Student: How does this starting design, a 68-residue minibinder, sit on its target, a probable transcriptional regulator from Bacteroidota?

Target: MDYKVVEIPGRKLIGYSIEMSLVENKTNEIWKKFMPRLKEITNAKSADLYSLQVYPNNYYLEFSPFTTFTKWAAIEIKEFENTPEGFEHMELPSGKYAVFNHKGNTEMFAKTAQYIYGEWLPNSGYELDNRPHFELLGDNYLGHENPDSEEEIWVPIK

Starting binder: MITEKELAEFLDYAYKELKRRGLKPEDIINIFAILKAVVKANKNLTPESRRKILDYIDEKLEELEKKQ

Folding the sequences together gives this model.
Amino acid sequence: MDYKVVEIPGRKLIGYSIEMSLVENKTNEIWKKFMPRLKEITNAKSADLYSLQVYPNNYYLEFSPFTTFTKWAAIEIKEFENTPEGFEHMELPSGKYAVFNHKGNTEMFAKTAQYIYGEWLPNSGYELDNRPHFELLGDNYLGHENPDSEEEIWVPIK
Amino acid sequence: MITEKELAEFLDYAYKELKRRGLKPEDIINIFAILKAVVKANKNLTPESRRKILDYIDEKLEELEKKQ
């Protein structure tokens, strides 16, 4: 699977967050809350949408599907000034990422994730950094059930 | 440091609990794929113990994939 290593500056995101776990998944709930208000955001830096997971320390070392983490649905903005009322703000830290291109539906995503975390990461020489993990949903994202949908998987590394 | 026995007991508990809660097979598959990755990276297991745990996870993944 093709990937690249990039280093980015910090990014300013606005959106909504919710506490969830893999066994009590609220992904659909947070997107249902965020998407209707997307049109109110006039200072977006791009149209790309961010699907982020903010994990507690050592989440993958002591992994449990019952552990809660913060899920975000968000978009990058130029400035926090004059943002519409009620949005939450996140400053995404600067740092290094491994970026993987994924094409496929939810079942194919599971295979991609298994490769990244089960094969690539242990043999890469990198370690996970304690920063948000995210998927970047751009022009070729067609929904999680569409086998032709594309998205980027951003893994924070150090 | 988790032992082979403790890890096997946790995986058995997690499998049963996820099914009891009514999670869809594809969601259980995704969760066990993560568990597989974590086990593969666990340096504290002997190769024999790691193989036994991975075989258990693979058995459950195959069972879930056939029932979809």

Tutor: All structures and binding effects here are computed, not measured, and may be mistaken. On the binder's first helix, F10 rests against target S64 and P65, L18 meets target V23, and Y13, E17 and R21 surround target F66. On the second, I31 touches target L22 and P65, while I34, L35 and V38 gather around target F63. Beyond these target loops, binder N30, K36, A37 and K40 follow a target helix from A110 to G118.

Student: What comes of changing the binder's L to M at position 23 and K to G at position 40?

Tutor: The variant is a poorer predicted binder than the start. M23 sits closer against target V23, but G40 gives up lysine's contact with target G118. Glycine may also loosen the helix.

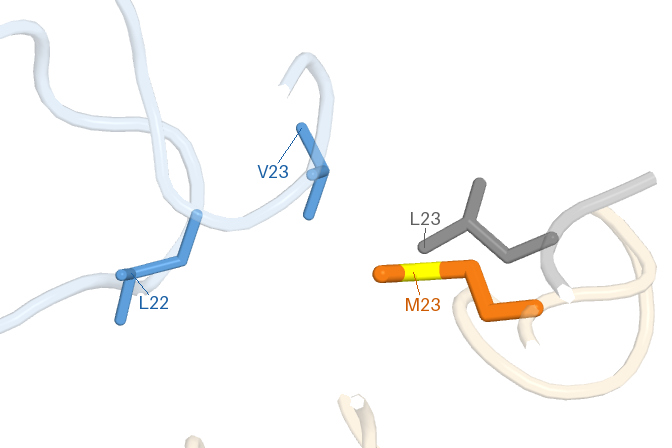
L to M at position 23 beside target L22 and V23, with the old side chain gray, the new orange and target residues blue. Each close-up shows one of several predicted models, with close polar atoms joined by dashes; a bond that most other predictions lack is treated as absent in the text.

Student: And I to Y at position 34 with K to N at position 40?

Tutor: That is predicted to be severely damaging. The original residues meet target F63 and G118, but the variant cannot be placed reliably, so the cause is unclear.

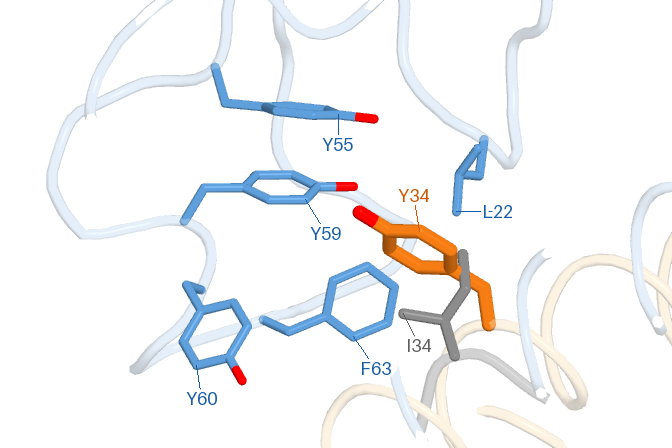
I to Y at position 34, with target L22, Y60 and F63.

Student: What about A to F at position 14 and E to Y at position 17?

Tutor: It is a much poorer predicted binder, with no dependable placement. A14 grazes target F66 and E17 rests on it, so two added rings might crowd that spot.

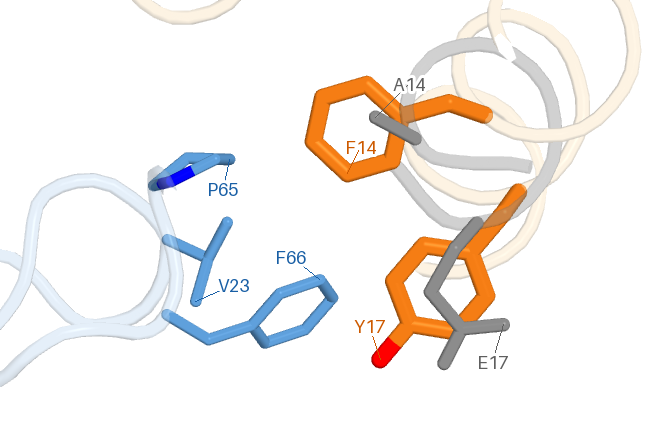
A to F at position 14 and E to Y at position 17, near target V23, P65 and F66.

Student: A to T at position 33, with I to K at position 34?

Tutor: The pair is predicted to be damaging. T33 fits closer to target A110 and Q114, and K34 reaches target L22 as well as F63. Placing a charge among those hydrophobic groups may outweigh the added contact.

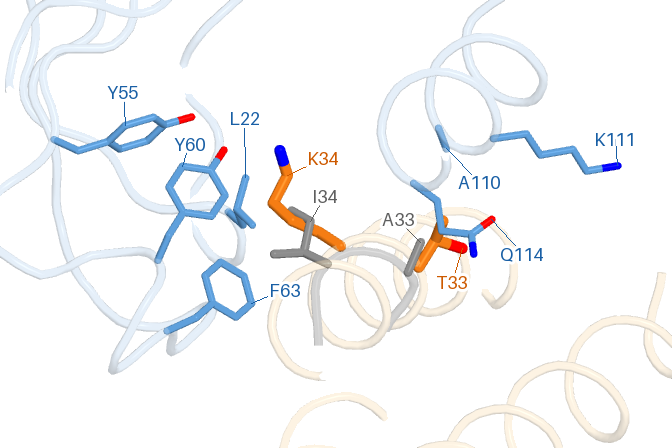
I to K at position 34 and A to T at position 33, with target L22, F63, A110 and Q114.

Student: How about L to E at position 18, R to M at position 21 and N to E at position 30?

Tutor: Together they are predicted to be very damaging. The originals touch target V23, F66 and A110 respectively; without a trustworthy pose, their replacements' contacts are unknown.

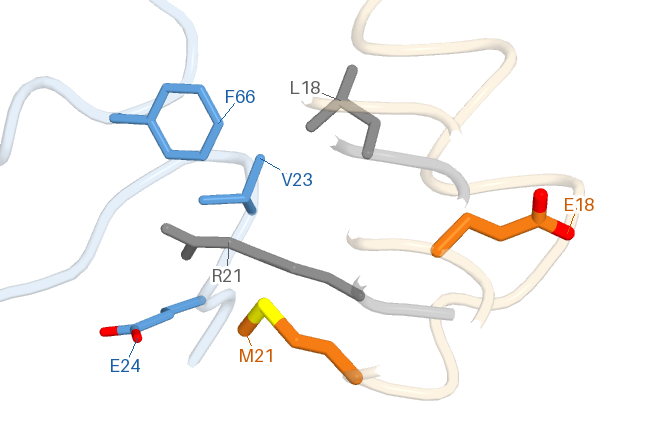
R to M at position 21 and L to E at position 18, near target V23, E24 and F66.

Student: L to F at position 23, plus N to K at position 30?

Tutor: This is a far poorer predicted binder, so the start remains the current lead. L23 brushes target L22 and V23, and N30 meets target A110. Larger replacements may not fit, though the pose is too uncertain to tell.

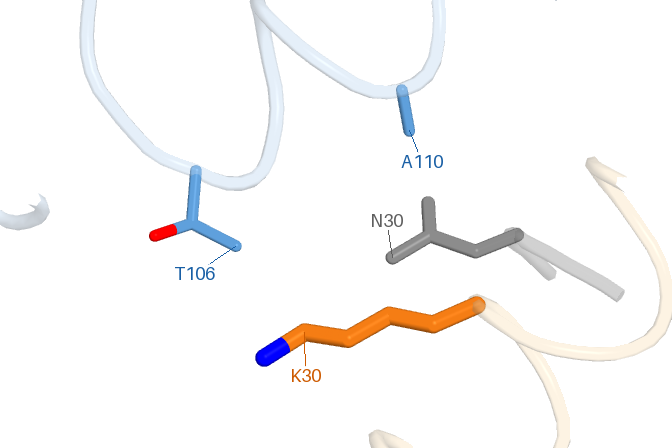
N to K at position 30, with target T106 and A110.

Student: What about A to T at position 14 and A to Y at position 33?

Tutor: That is predicted to be advantageous, and becomes the current lead. Where alanine only grazed the target helix, Y33 lies against its A110, K111 and Q114. T14 lightly touches target P65 and F66. The ring's broader coverage is a plausible reason, but neither substitution is tested alone.

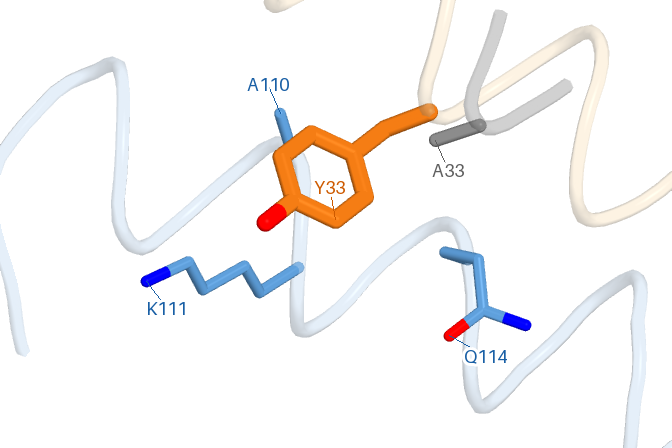
A to Y at position 33, with target A110, K111 and Q114.

Student: From there, F to D at position 10 and A to S at position 41?

Tutor: The result is a poorer predicted binder. D10 loses phenylalanine's contact with target S64, and S41 only skims target P122, where alanine sat snugly. Both increase polarity where packing seems useful.

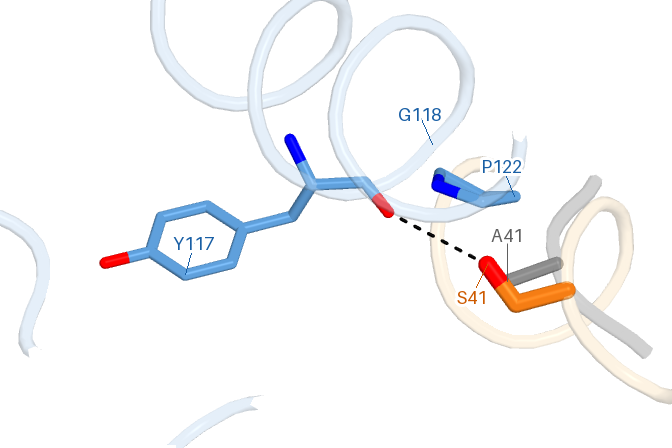
A to S at position 41, with target Y117, G118 and P122.

Student: And F to Y at position 10 with R to Y at position 21?

Tutor: They are predicted to be strongly damaging. Y10 hydrogen-bonds to the backbone of target F63, but Y21 cannot keep the salt bridge to target E24 that arginine makes in the current lead. Binder Y13 also leaves target F66. Those losses may dominate.

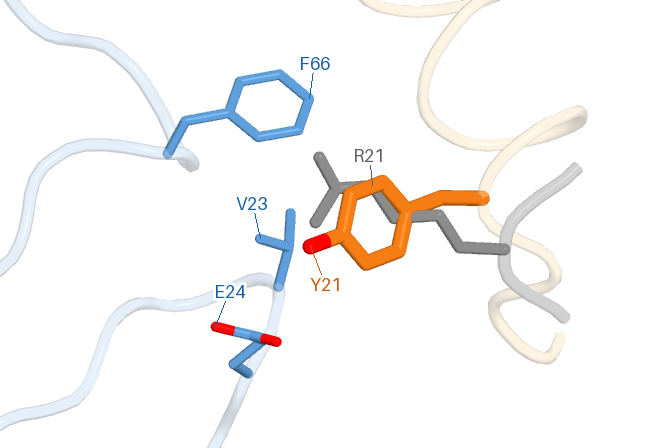
R to Y at position 21, with target V23, E24 and F66.

Student: L to V at position 23, and Q to A at position 68?

Tutor: This variant is a poorer predicted binder. Position 23 still brushes target V23, and position 68 loses only a glancing touch on target E107. The contacts explain little here.

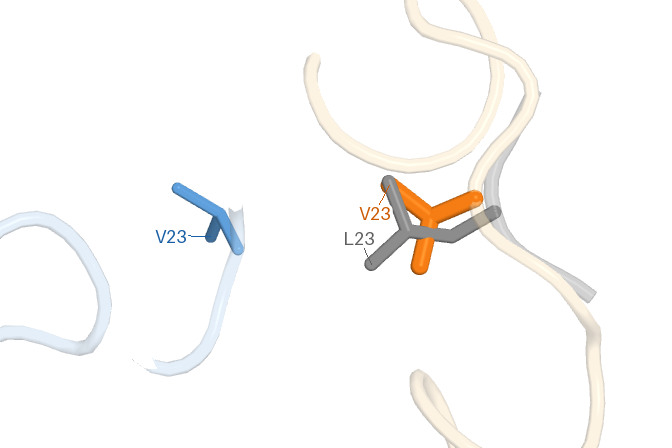
L to V at position 23, beside target V23.

Student: What of F to N at position 10 and L to R at position 18?

Tutor: That combination is predicted to be highly damaging. N10 touches target S64 and P65 and hydrogen-bonds to the target's F63 backbone, but R18 abandons target V23, a hydrophobic partner probably unsuited to its charge. Binder E17 and N30 lose their packing too.

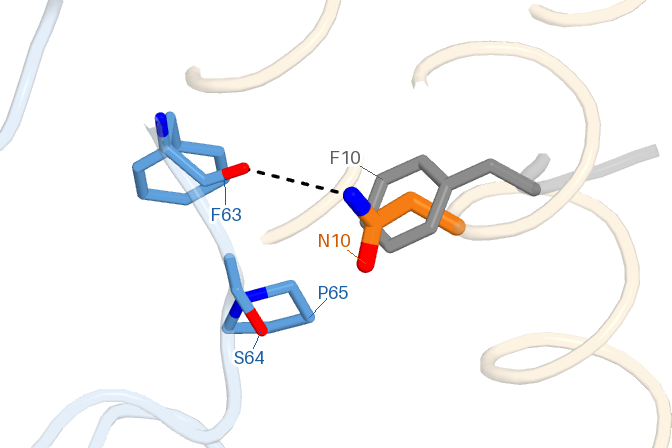
F to N at position 10, with target F63, S64 and P65.

Student: E to Y at position 17, with L to M at position 23?

Tutor: It is a much poorer predicted binder. Y17 stays on target F66 and M23 moves against target V23, yet binder R21 leaves target F66 and binder N30 leaves target A110. The substitutions may shift the wider interface.

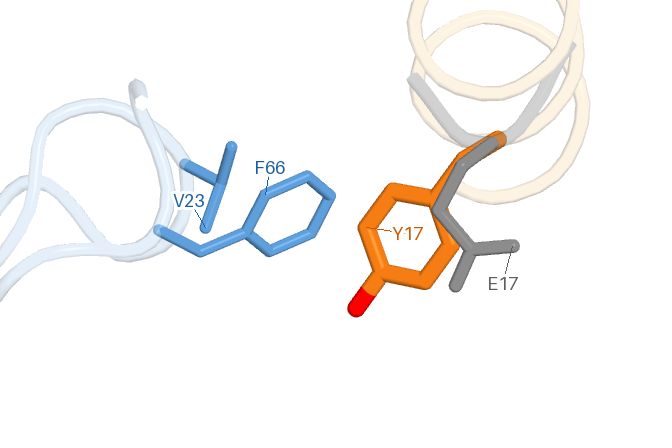
E to Y at position 17, with target V23 and F66.

Student: How do A to M at position 41 and Y to K at position 56 fare?

Tutor: They are predicted to be damaging. M41 trades target P122 for target Y60 and Y117. Position 56 has no lasting target contact either way, so any effect there might come through the binder's fold.

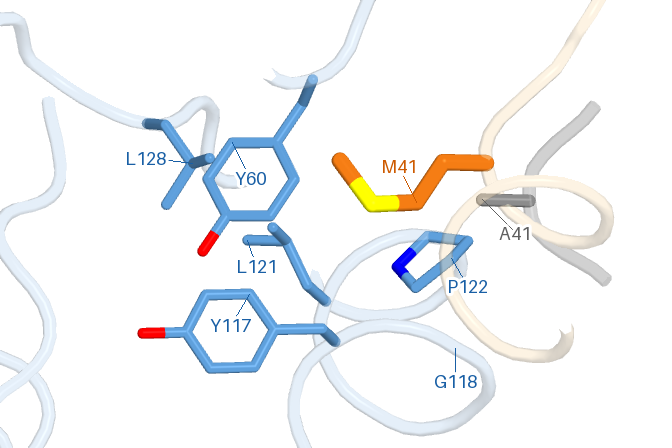
A to M at position 41, with target Y60, Y117 and P122.

Student: L to Y at position 18, and R to E at position 21?

Tutor: That gives a far poorer predicted binder. Both positions disengage, losing target V23, F66 and the E24 salt bridge, while binder E17 and N30 also lose packing. Glutamate may be repelled by target E24.

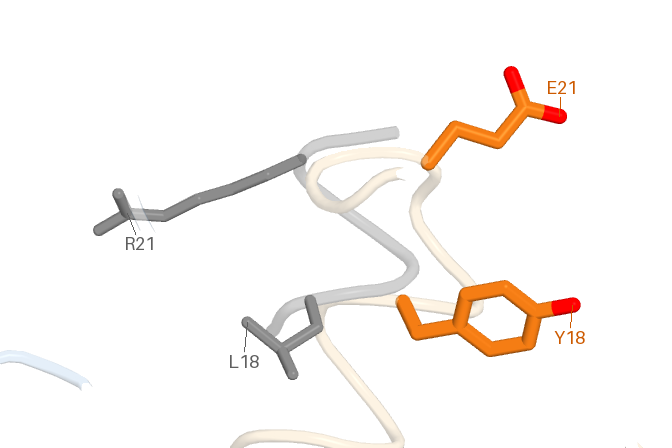
R to E at position 21 and L to Y at position 18, with the old binder overlaid on the new pose and no target residue near enough to draw.

Student: What about I to Y at position 34 with V to A at position 38?

Tutor: The pair is predicted to be advantageous, and joins the current lead. Y34 keeps target F63 and adds target L22 and A113, while A38 still meets target F63.

Student: Why does Y34 fare differently this time?

Tutor: Shrinking position 38, one helical turn away, may make room for the ring. But the earlier variant also replaces K40 and lacks T14 and Y33, so the comparison cannot settle it.

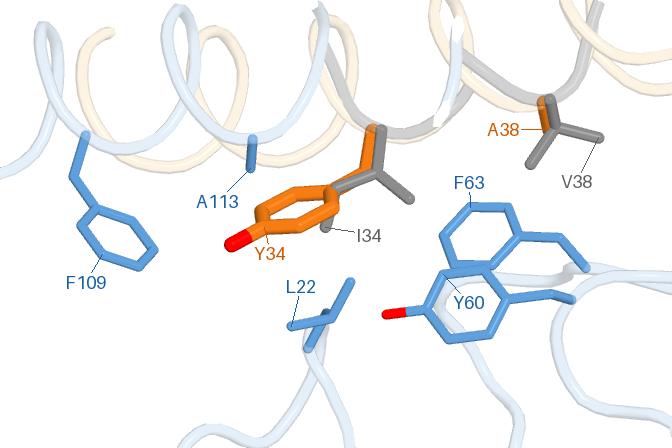
I to Y at position 34 and V to A at position 38, with target L22, F63 and A113.

Student: And L to V at position 18, D to R at position 27 and N to G at position 44?

Tutor: This is a better predicted binder, and all three carry forward. V18 has a lighter hold on target V23, R27 newly grazes target N25, and position 44 stays off the target. These contacts hardly explain the gain; glycine might ease the binder's loop.

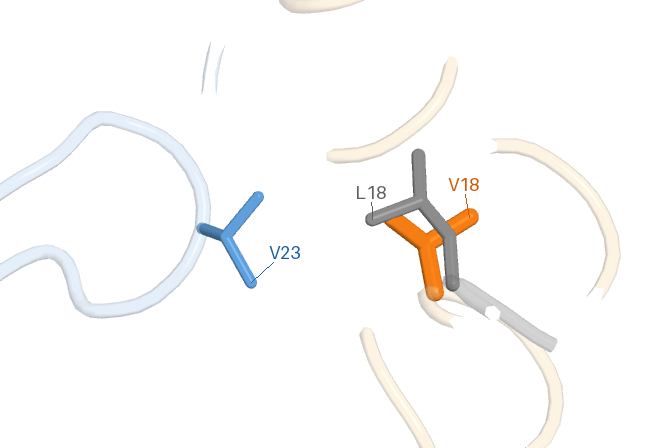
L to V at position 18, beside target V23.

Student: F to L at position 10, with L to I at position 35?

Tutor: Those are predicted to be damaging. L10 retains target S64, P65 and F66, and I35 keeps target F63 while adding P65. Binder T14 loses target F66, but binder E65 and Q68 gain polar contacts, so no clear explanation emerges.

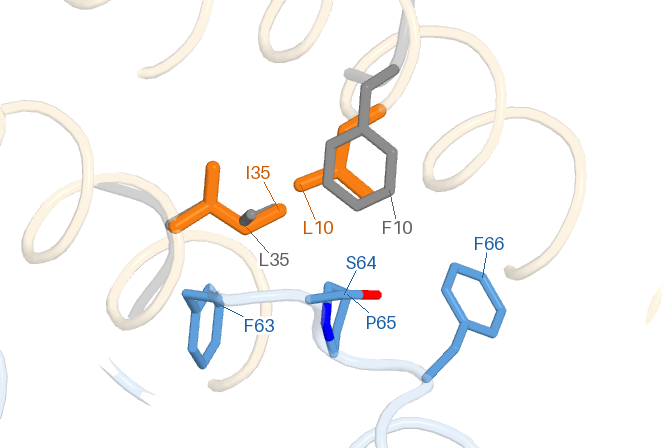
F to L at position 10 and L to I at position 35, with target F63, S64, P65 and F66.

Student: What about T to A at position 14, R to K at position 21 and R to D at position 27?

Tutor: The variant is a much poorer predicted binder. These positions lose their respective contacts with target F66, V23 and N25. Keeping a positive charge at position 21 does not appear sufficient in this combination.

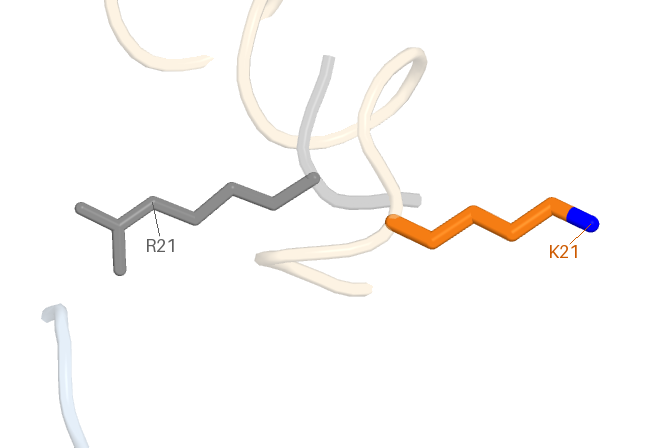
R to K at position 21, with the old binder overlaid on the new pose and no target residue near enough to draw.

Student: Which design comes out best overall?

Tutor: The current lead, a far better predicted binder than the start, with a confidently modelled interface. It carries T14, V18, R27, Y33, Y34, A38 and G44.

Final binder: MITEKELAEFLDYTYKEVKRRGLKPERIINIFYYLKAAVKANKGLTPESRRKILDYIDEKLEELEKKQ

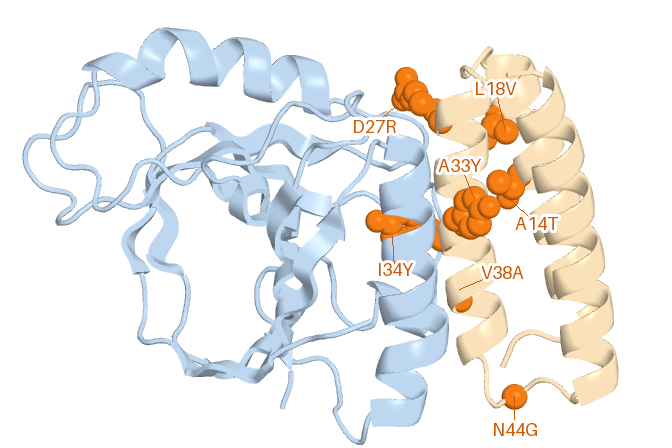
The final complex, with the target pale blue, the binder pale orange and side chains that differ from the start as orange spheres.

Student: So what does this target want from a binder?

Tutor: The predictions favor covering its hydrophobic loops and the neighboring helix. On the binder's first helix, that means phenylalanine at position 10, with Y13, T14 and E17 around target F66, a branched hydrophobic residue at 18 and arginine at 21. On the second, they favor hydrophobic I31 and L35, and an aromatic residue at 34 paired with a small one at 38 around target F63. Along the target helix, they favor aromatic Y33, compact N30 and A37, and lysines at 36 and 40, the latter forming a salt bridge with target E119.

They disfavor variants with charges at binder positions 10, 18 or 34, tyrosine at 17, or replacements for R21, L23, N30, K40 or A41. Since the substitutions always come in groups, these preferences are inferences from combinations.